# Single substitutions in a minibinder against Haur_0145

The binder covered a surface of the UPF0102 protein Haur_0145, from the Terrabacteria group, formed by a helix near the N terminus and the neighbouring strands and loops. The 94-residue minibinder met this surface mainly through its own β-strands.

Target sequence: MADDRKALGRWGEQYAAEYLQQLGYQLIASGWHCRWGEIDLIAYDQATLVIIEVRTRRGTAHGSAAESLTLKKRQRLARLLQAYLQALDAAQTPWLGDYRIDAIAITLSRGQPQLEHFQAISIE

Starting binder sequence: MKKSVFLLESGNKTFLALQIDDVEVLFNIEKKGDTYKAEIVIFPDEDVLDEETLKLAEEIRKVFGVDENVGIVTMSDKIYNALIKFAKEIEKKQ

The two are predicted to dock like this:
């Protein structure tokens, strides 16, 4: 059933948000939607606007390489970031500072989460 | 019976991941006034779907009052505190 995968995703996104807040990030939004998709988390890391992709999986699946973001996925995230910036422009609150894209991977195994935070993902 | 736990309490939110033998249970809990709203997800190990594991998953469903392996329930303060005490006892033994 897809309900358990969605619930796992919600758990992981909220756990990632708490992790970011403990690092001093200021959460702005979760689940921001546009016609091209959804941004999981949006935050400030001091003066930098960050969108964060959160992936959560269960089990002993091997290889952070298997969890690496493909070029296609990274390009989609860049498109979502631009959509968010355009929405800020349209709301007359343009963001003029730095921005970046992060990924957080959470692996949950036997009740123990392991979190990896990949800052400033390249979109090339 | 093998048990492990991850517990994080932050403001009005509680994140709990509980492993009991071959069943993993996730709790996403938020305090709502005098009670707690909990989303509960029960994951029996797909590689170990024997009678014992399915029975344990059923017992966990009964304990938390959910009909399926994903459910949302309201917990009284007493039930929430009992759950947290149980989790902290496991955490100390890890």
């Amino acid at each position: 059933m897809a309900d358990d995968r969605k619930a796992l995703g919600r758990w992981g996104e909220q756990y990632a948000a708490e992790y970011l807040q403990q690092l001093g990030y200021q959460l702005i939004a979760s689940g921001w939607h546009c016609r091209w998709g959804e941004i999981d988390l949006i935050a400030y890391d001091q003066a930098t606007l960050v969108i964060i992709e959160v992936r959560t999986r269960r089990g002993t699946a091997h290889g952070s390489a298997a969890e690496s973001l493909t070029l296609k996925k990274r390009q989609r995230l860049a498109r979502l970031l631009q959509a968010y910036l355009q929405a800020l422009d349209a709301a007359q609150t343009p963001w003029l500072g730095d921005y970046r894209i992060d990924a957080i991977a959470i692996t949950l195994s036997r009740g123990q989460p392991q979190l990896e935070h990949f800052q400033a993902i390249s979109i090339e | 019976m093998k048990k492990s736990v991850f517990l994080l309490e932050s403001g009005n939110k509680t994140f709990l991941a509980l492993q009991i033998d071959d069943v993993e249970v996730l709790f996403n809990i938020e305090k709502k006034g005098d009670t707690y709203k909990a989303e509960i997800v029960i994951f029996p190990d797909e590689d170990v779907l024997d009678e014992e594991t399915l029975k344990l998953a059923e017992e966990i469903r009964k304990v938390f009052g959910v009909d399926e392996n994903v459910g949302i329930v309201t917990m009284s303060d007493k039930i929430y505190n009992a759950l947290i005490k149980f989790a902290k006892e496991i955490e100390k033994k890890q």

All structures and binding changes were computational predictions, and none was measured. Each variant was compared with the baseline, meaning the best design up to that trial.

## 1. S10N

With S10N, the predicted complex seemed about as tightly bound as before. Like serine, asparagine on the binder's first strand lay against target Glu18 and hydrogen-bonded to it, suggesting that either small polar residue could serve. Ser10 was retained.

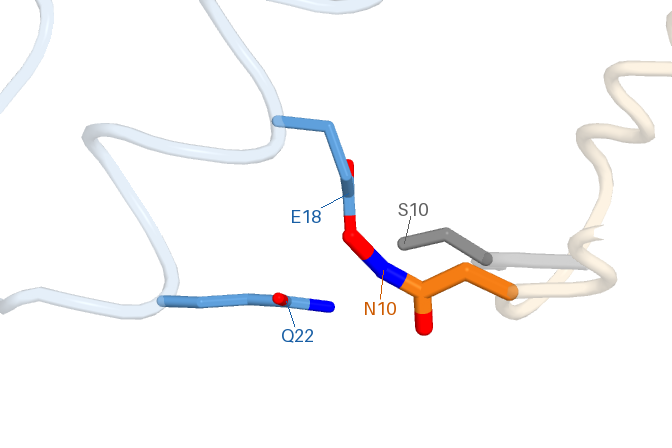
S10N is shown with the old side chain in gray, the new one in orange, and target Glu18 and Gln22 in blue. Here and below, any dashes link polar atoms that lie close in one sampled model; the text follows the consensus of the predictions, so the two can differ.

## 2. L8K

As a result of L8K, predicted affinity was neither gained nor lost. Binder Leu8, on the first strand, touched target Tyr15 and Glu18. Lysine touched only Glu18 and formed no salt bridge despite its complementary charge. The baseline was unchanged.

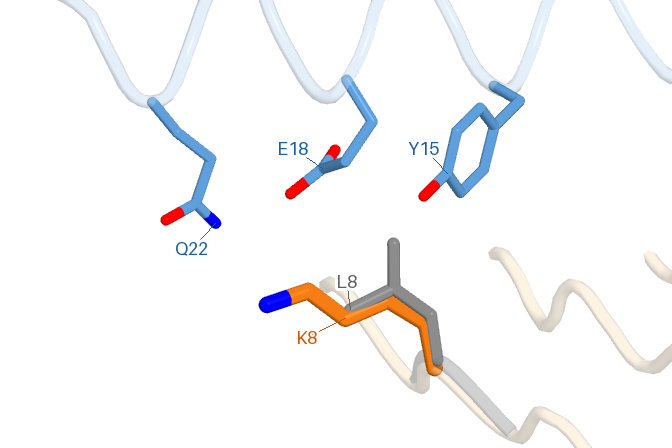
L8K is shown with target Tyr15, Glu18 and Gln22.

## 3. F43L

When F43L was made, predicted binding went up. Binder Phe43, on the fourth strand, had rested against target Asp4, Leu8 and Arg58. Leucine lost the contact with target Leu8, but both it and binder Pro44 gained backbone hydrogen bonds to Arg58. The smaller side chain may have let the backbone settle closer, outweighing contacts lost elsewhere. F43L was carried forward.

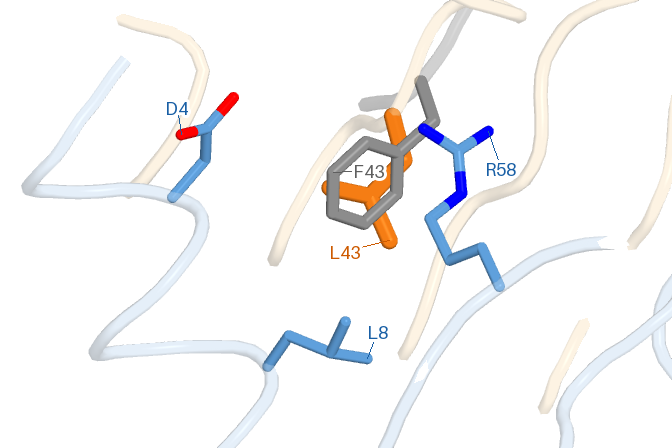
F43L is shown with target Asp4, Leu8 and Arg58.

## 4. E39W

When E39W was modeled, the complex was destabilized. Binder Glu39, on the fourth strand, had formed a salt bridge with target Arg10, which tryptophan cannot supply. That loss was a plausible cause, although the variant could not be placed reliably. Glu39 was retained.

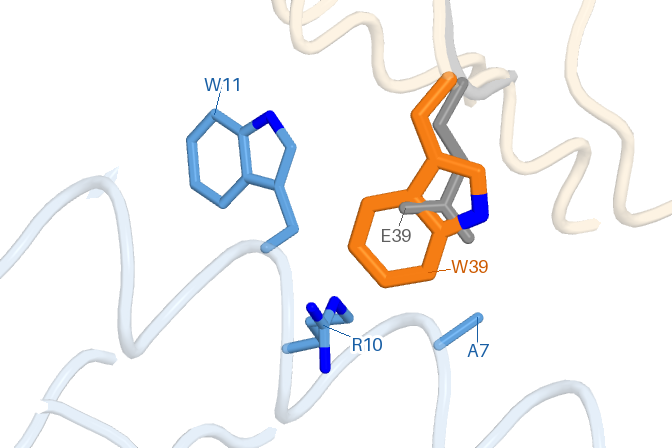
E39W is shown with target Ala7, Arg10 and Trp11.

## 5. V70L

With V70L, the predicted complex seemed far more loosely bound. Binder Val70, on the fifth strand, sat against target Asp4 and Ala7. The longer leucine may not have fitted so close to the helix, but its position was uncertain. The substitution was dropped.

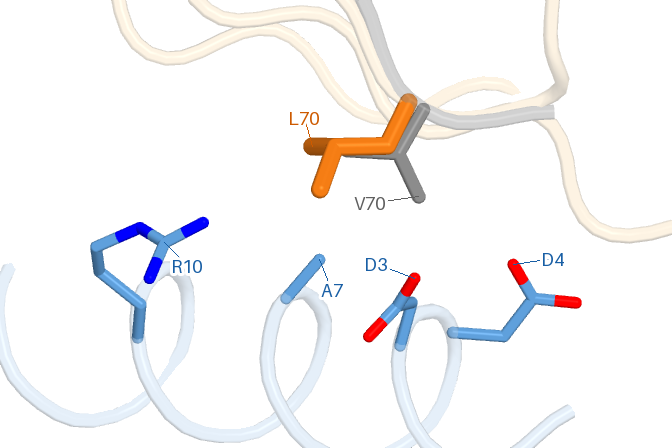
V70L is shown with target Asp3, Asp4, Ala7 and Arg10.

## 6. F27Y

As a result of F27Y, much predicted affinity was lost. Binder Phe27, on the third strand, hydrogen-bonded to target Trp11 through its backbone, as tyrosine also could in principle. The variant had no dependable binding geometry, and the contacts did not explain the loss. Phe27 was retained.

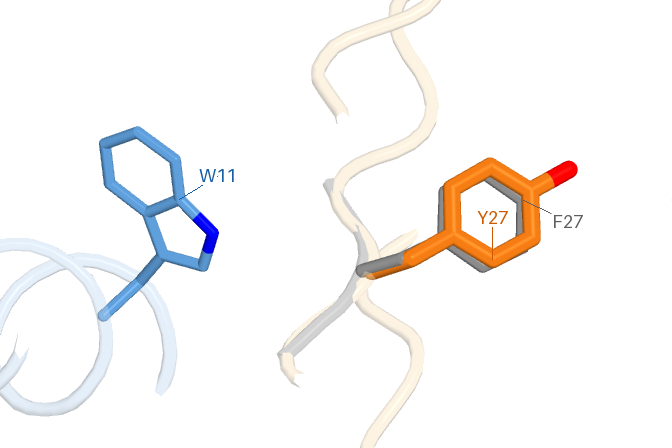
F27Y is shown laid onto the earlier design's pose, with target Trp11.

## 7. F6Y

When F6Y was made, predicted binding went down. Binder Phe6, on the first strand, lay against target Tyr15, Gln112 and Pro113 and shared a backbone hydrogen bond with Gly111. An added hydroxyl may have suited this largely nonpolar site poorly, though the variant's placement was unresolved. The baseline stood.

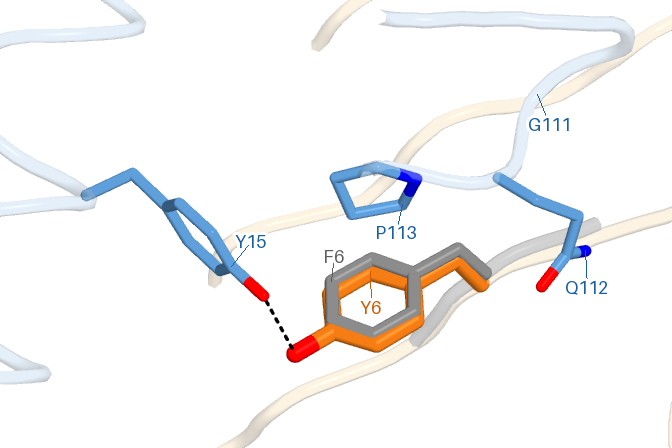
F6Y is shown with target Tyr15, Gly111, Gln112 and Pro113.

## 8. F15L

When F15L was modeled, the complex was greatly stabilized. On the binder's second strand, leucine kept phenylalanine's contacts with target Trp11, Gln14 and Tyr15 but not Glu18. Target Trp11 gained packing from binder Phe6 and a hydrogen bond from the backbone of binder Leu16, while Phe6 lost its bond to target Gly111. Reduced bulk probably let the sheet fit better around Trp11. F15L joined the baseline.

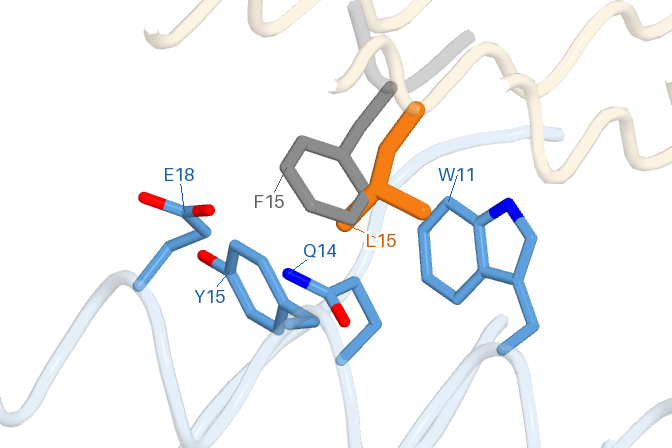
F15L is shown with target Trp11, Gln14, Tyr15 and Glu18.

## 9. L43D

With L43D, the predicted complex seemed much more loosely bound. Binder Leu43 had provided packing and a backbone hydrogen bond to target Arg58, whereas the variant could not be positioned with confidence. Aspartate could attract arginine, but offers little nonpolar surface and may have been repelled by target Asp4. Leu43 was retained.

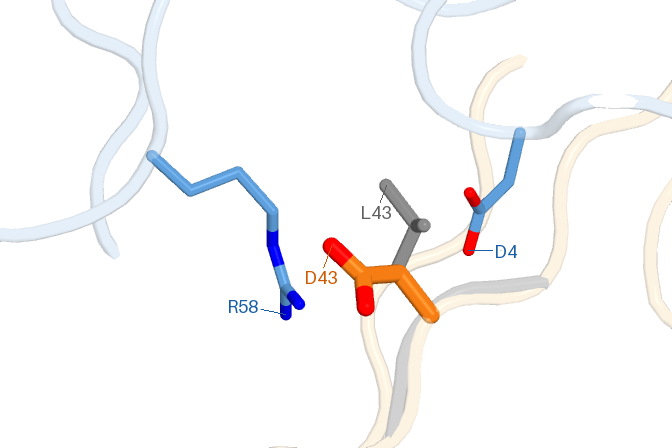
L43D is shown laid onto the earlier design's pose, with target Asp4 and Arg58.

## 10. E24D

E24D brought no clear gain or loss of predicted affinity. On the binder's third strand, the shorter aspartate kept the salt bridge to target Arg58 but gave up glutamate's contacts with Leu108 and Gly111. Those contacts therefore appeared dispensable. Glu24 stayed in the baseline.

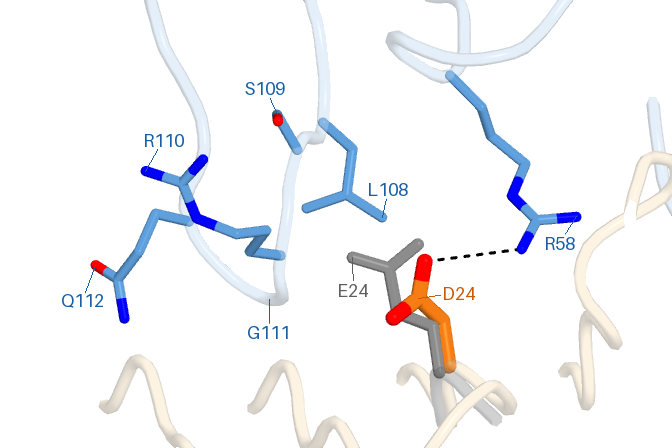
E24D is shown with target Arg58 and Leu108 through Gln112.

## 11. Q19K

When Q19K was made, predicted binding stayed put. Binder Gln19, on the second strand, touched target Arg110 and hydrogen-bonded to the Gly111 backbone. Lysine kept only the Arg110 contact, with no evident net cost from the like charge. It was not adopted.

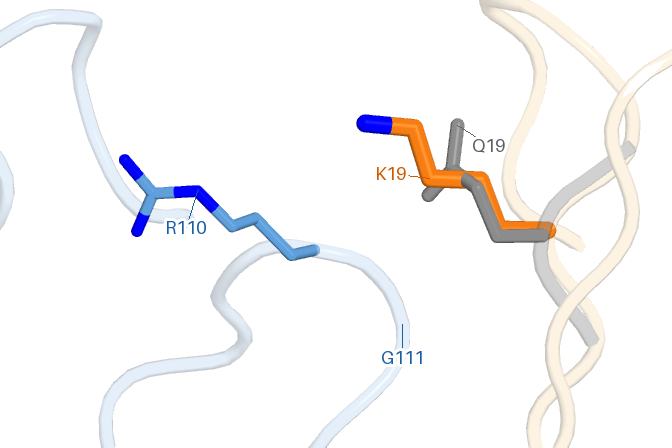
Q19K is shown with target Arg110 and Gly111.

## 12. V41A

When V41A was modeled, the complex was stabilized. Binder Val41, on the fourth strand, had rested against target Asp4 and Ala7, whereas alanine only grazed Ala7. Target Asp4 now met binder Leu43 instead of Val70. Removing bulk may have eased the fit against the helix. V41A was carried forward.

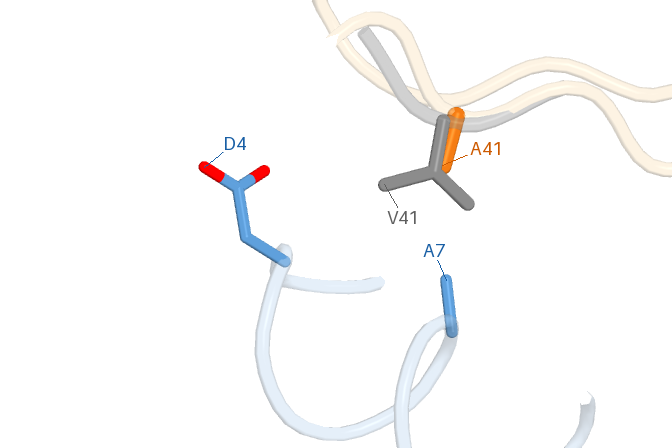
V41A is shown with target Asp4 and Ala7.

## 13. V5F

With V5F, the predicted complex seemed more loosely bound. Both residues at this first-strand binder position made a backbone hydrogen bond to target Gln112, and the ring added no packing. Binder Lys13 lost its hydrogen bond to target Gln14, but the contacts offered no clear explanation. Val5 was retained.

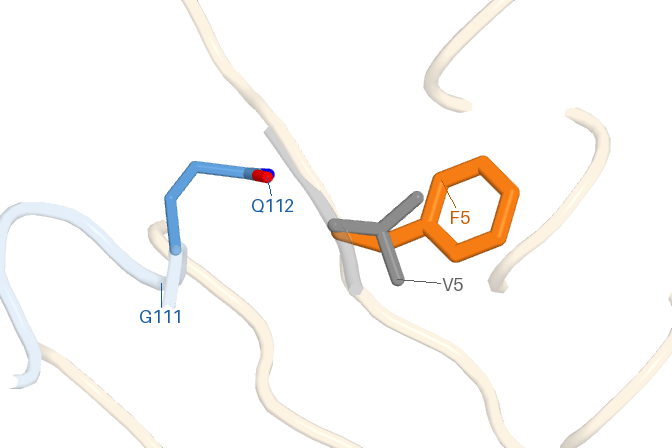
V5F is shown with target Gly111 and Gln112.

## 14. L8I

As a result of L8I, predicted affinity was essentially unchanged. Isoleucine kept the contact of binder Leu8 with target Tyr15 and lost that with Glu18, the reverse of lysine in trial 2. Neither contact seemed essential on its own. The baseline stood.

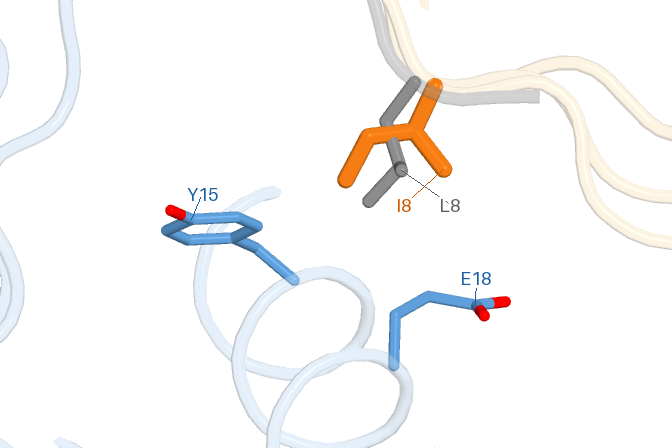
L8I is shown with target Tyr15 and Glu18.

## 15. E39L

When E39L was made, predicted binding went down. Leucine still touched target Ala7, as binder Glu39 had, but could not form the salt bridge to target Arg10. This suggested that the charge mattered. Glu39 was retained.

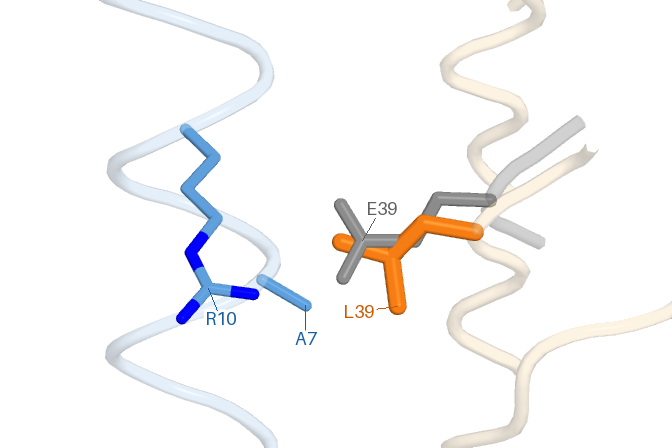
E39L is shown with target Ala7 and Arg10.

## 16. D21E

When D21E was modeled, the stability of the complex was unaffected. This binder loop position kept its backbone hydrogen bond to target Arg110, which presumably depended little on side-chain length. Asp21 stayed in the baseline.

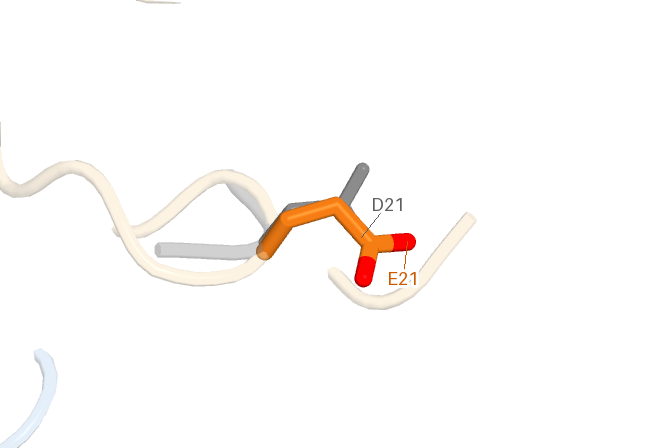
D21E is shown with no target residue close enough to be drawn.

## 17. V5M

With V5M, the predicted complex seemed about as tightly bound as the baseline. The backbone hydrogen bond to target Gln112 persisted, and flexible methionine may have been easier to accommodate than phenylalanine. Binder Lys13 again lost its bond to target Gln14, making that loss an unlikely explanation for trial 13. Val5 was retained.

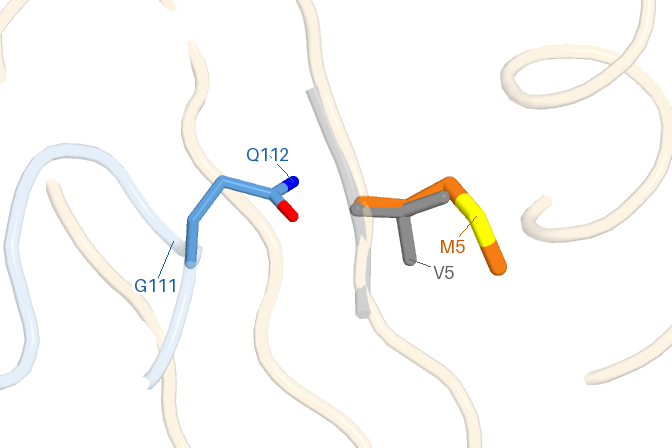
V5M is shown with target Gly111 and Gln112.

## 18. N28L

As a result of N28L, predicted affinity was neither gained nor lost. Binder Asn28, on the third strand, only brushed target Arg10, Trp11 and Gln14. Leucine made fuller contact with them, to no evident benefit, and was not adopted.

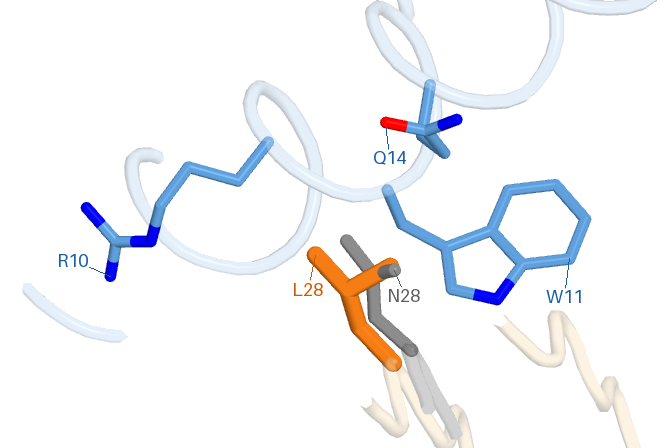
N28L is shown with target Arg10, Trp11 and Gln14.

## 19. E39W

When E39W was made in the baseline that now included F15L/V41A, predicted binding fell sharply. Tryptophan lay against target Ala7, Arg10 and Trp11, but the salt bridge to Arg10 was gone, as was that between binder Asp22 and target Arg110. Added packing apparently could not replace charge pairing. Glu39 was retained.

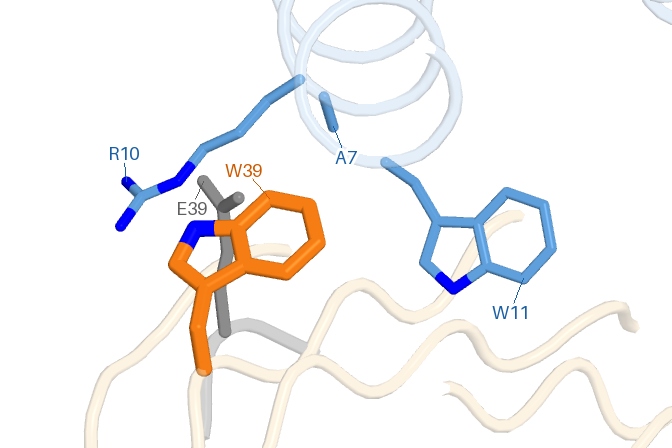
E39W is shown with target Ala7, Arg10 and Trp11.

## Overall design and interface preferences

The best design carried F15L/V41A/F43L and was predicted to bind far better than the starting binder, with a confidently modeled interface.

Final binder sequence: MKKSVFLLESGNKTLLALQIDDVEVLFNIEKKGDTYKAEIAILPDEDVLDEETLKLAEEIRKVFGVDENVGIVTMSDKIYNALIKFAKEIEKKQ

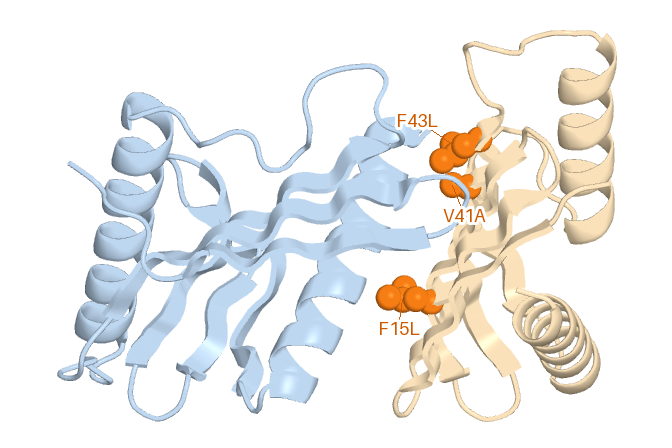
The whole final complex is shown with the target in pale blue, the binder in pale orange, and the side chains that differ from the start as orange spheres.

The predictions favored a nonpolar binder face around target Trp11 and Tyr15, supplied by binder Phe6, Leu15, Ala17 and Leu26. Acidic residues flanked it: binder Glu39 paired with target Arg10, and either glutamate or aspartate at binder position 24 paired with target Arg58. Backbone hydrogen bonds tied the binder to target Trp11, Arg58 and the stretch from Arg110 to Gln112.

Against the target helix, the predictions favored compact nonpolar side chains: leucine at binder positions 15 and 43, alanine at 41 and valine at 70. Binder positions 8, 10, 19, 21 and 28 tolerated the substitutions tried. The changes to avoid in the binder, by the same predictions, were tyrosine at 6 or 27, phenylalanine at 5, aspartate at 43, leucine at 70, and a hydrophobic replacement for Glu39.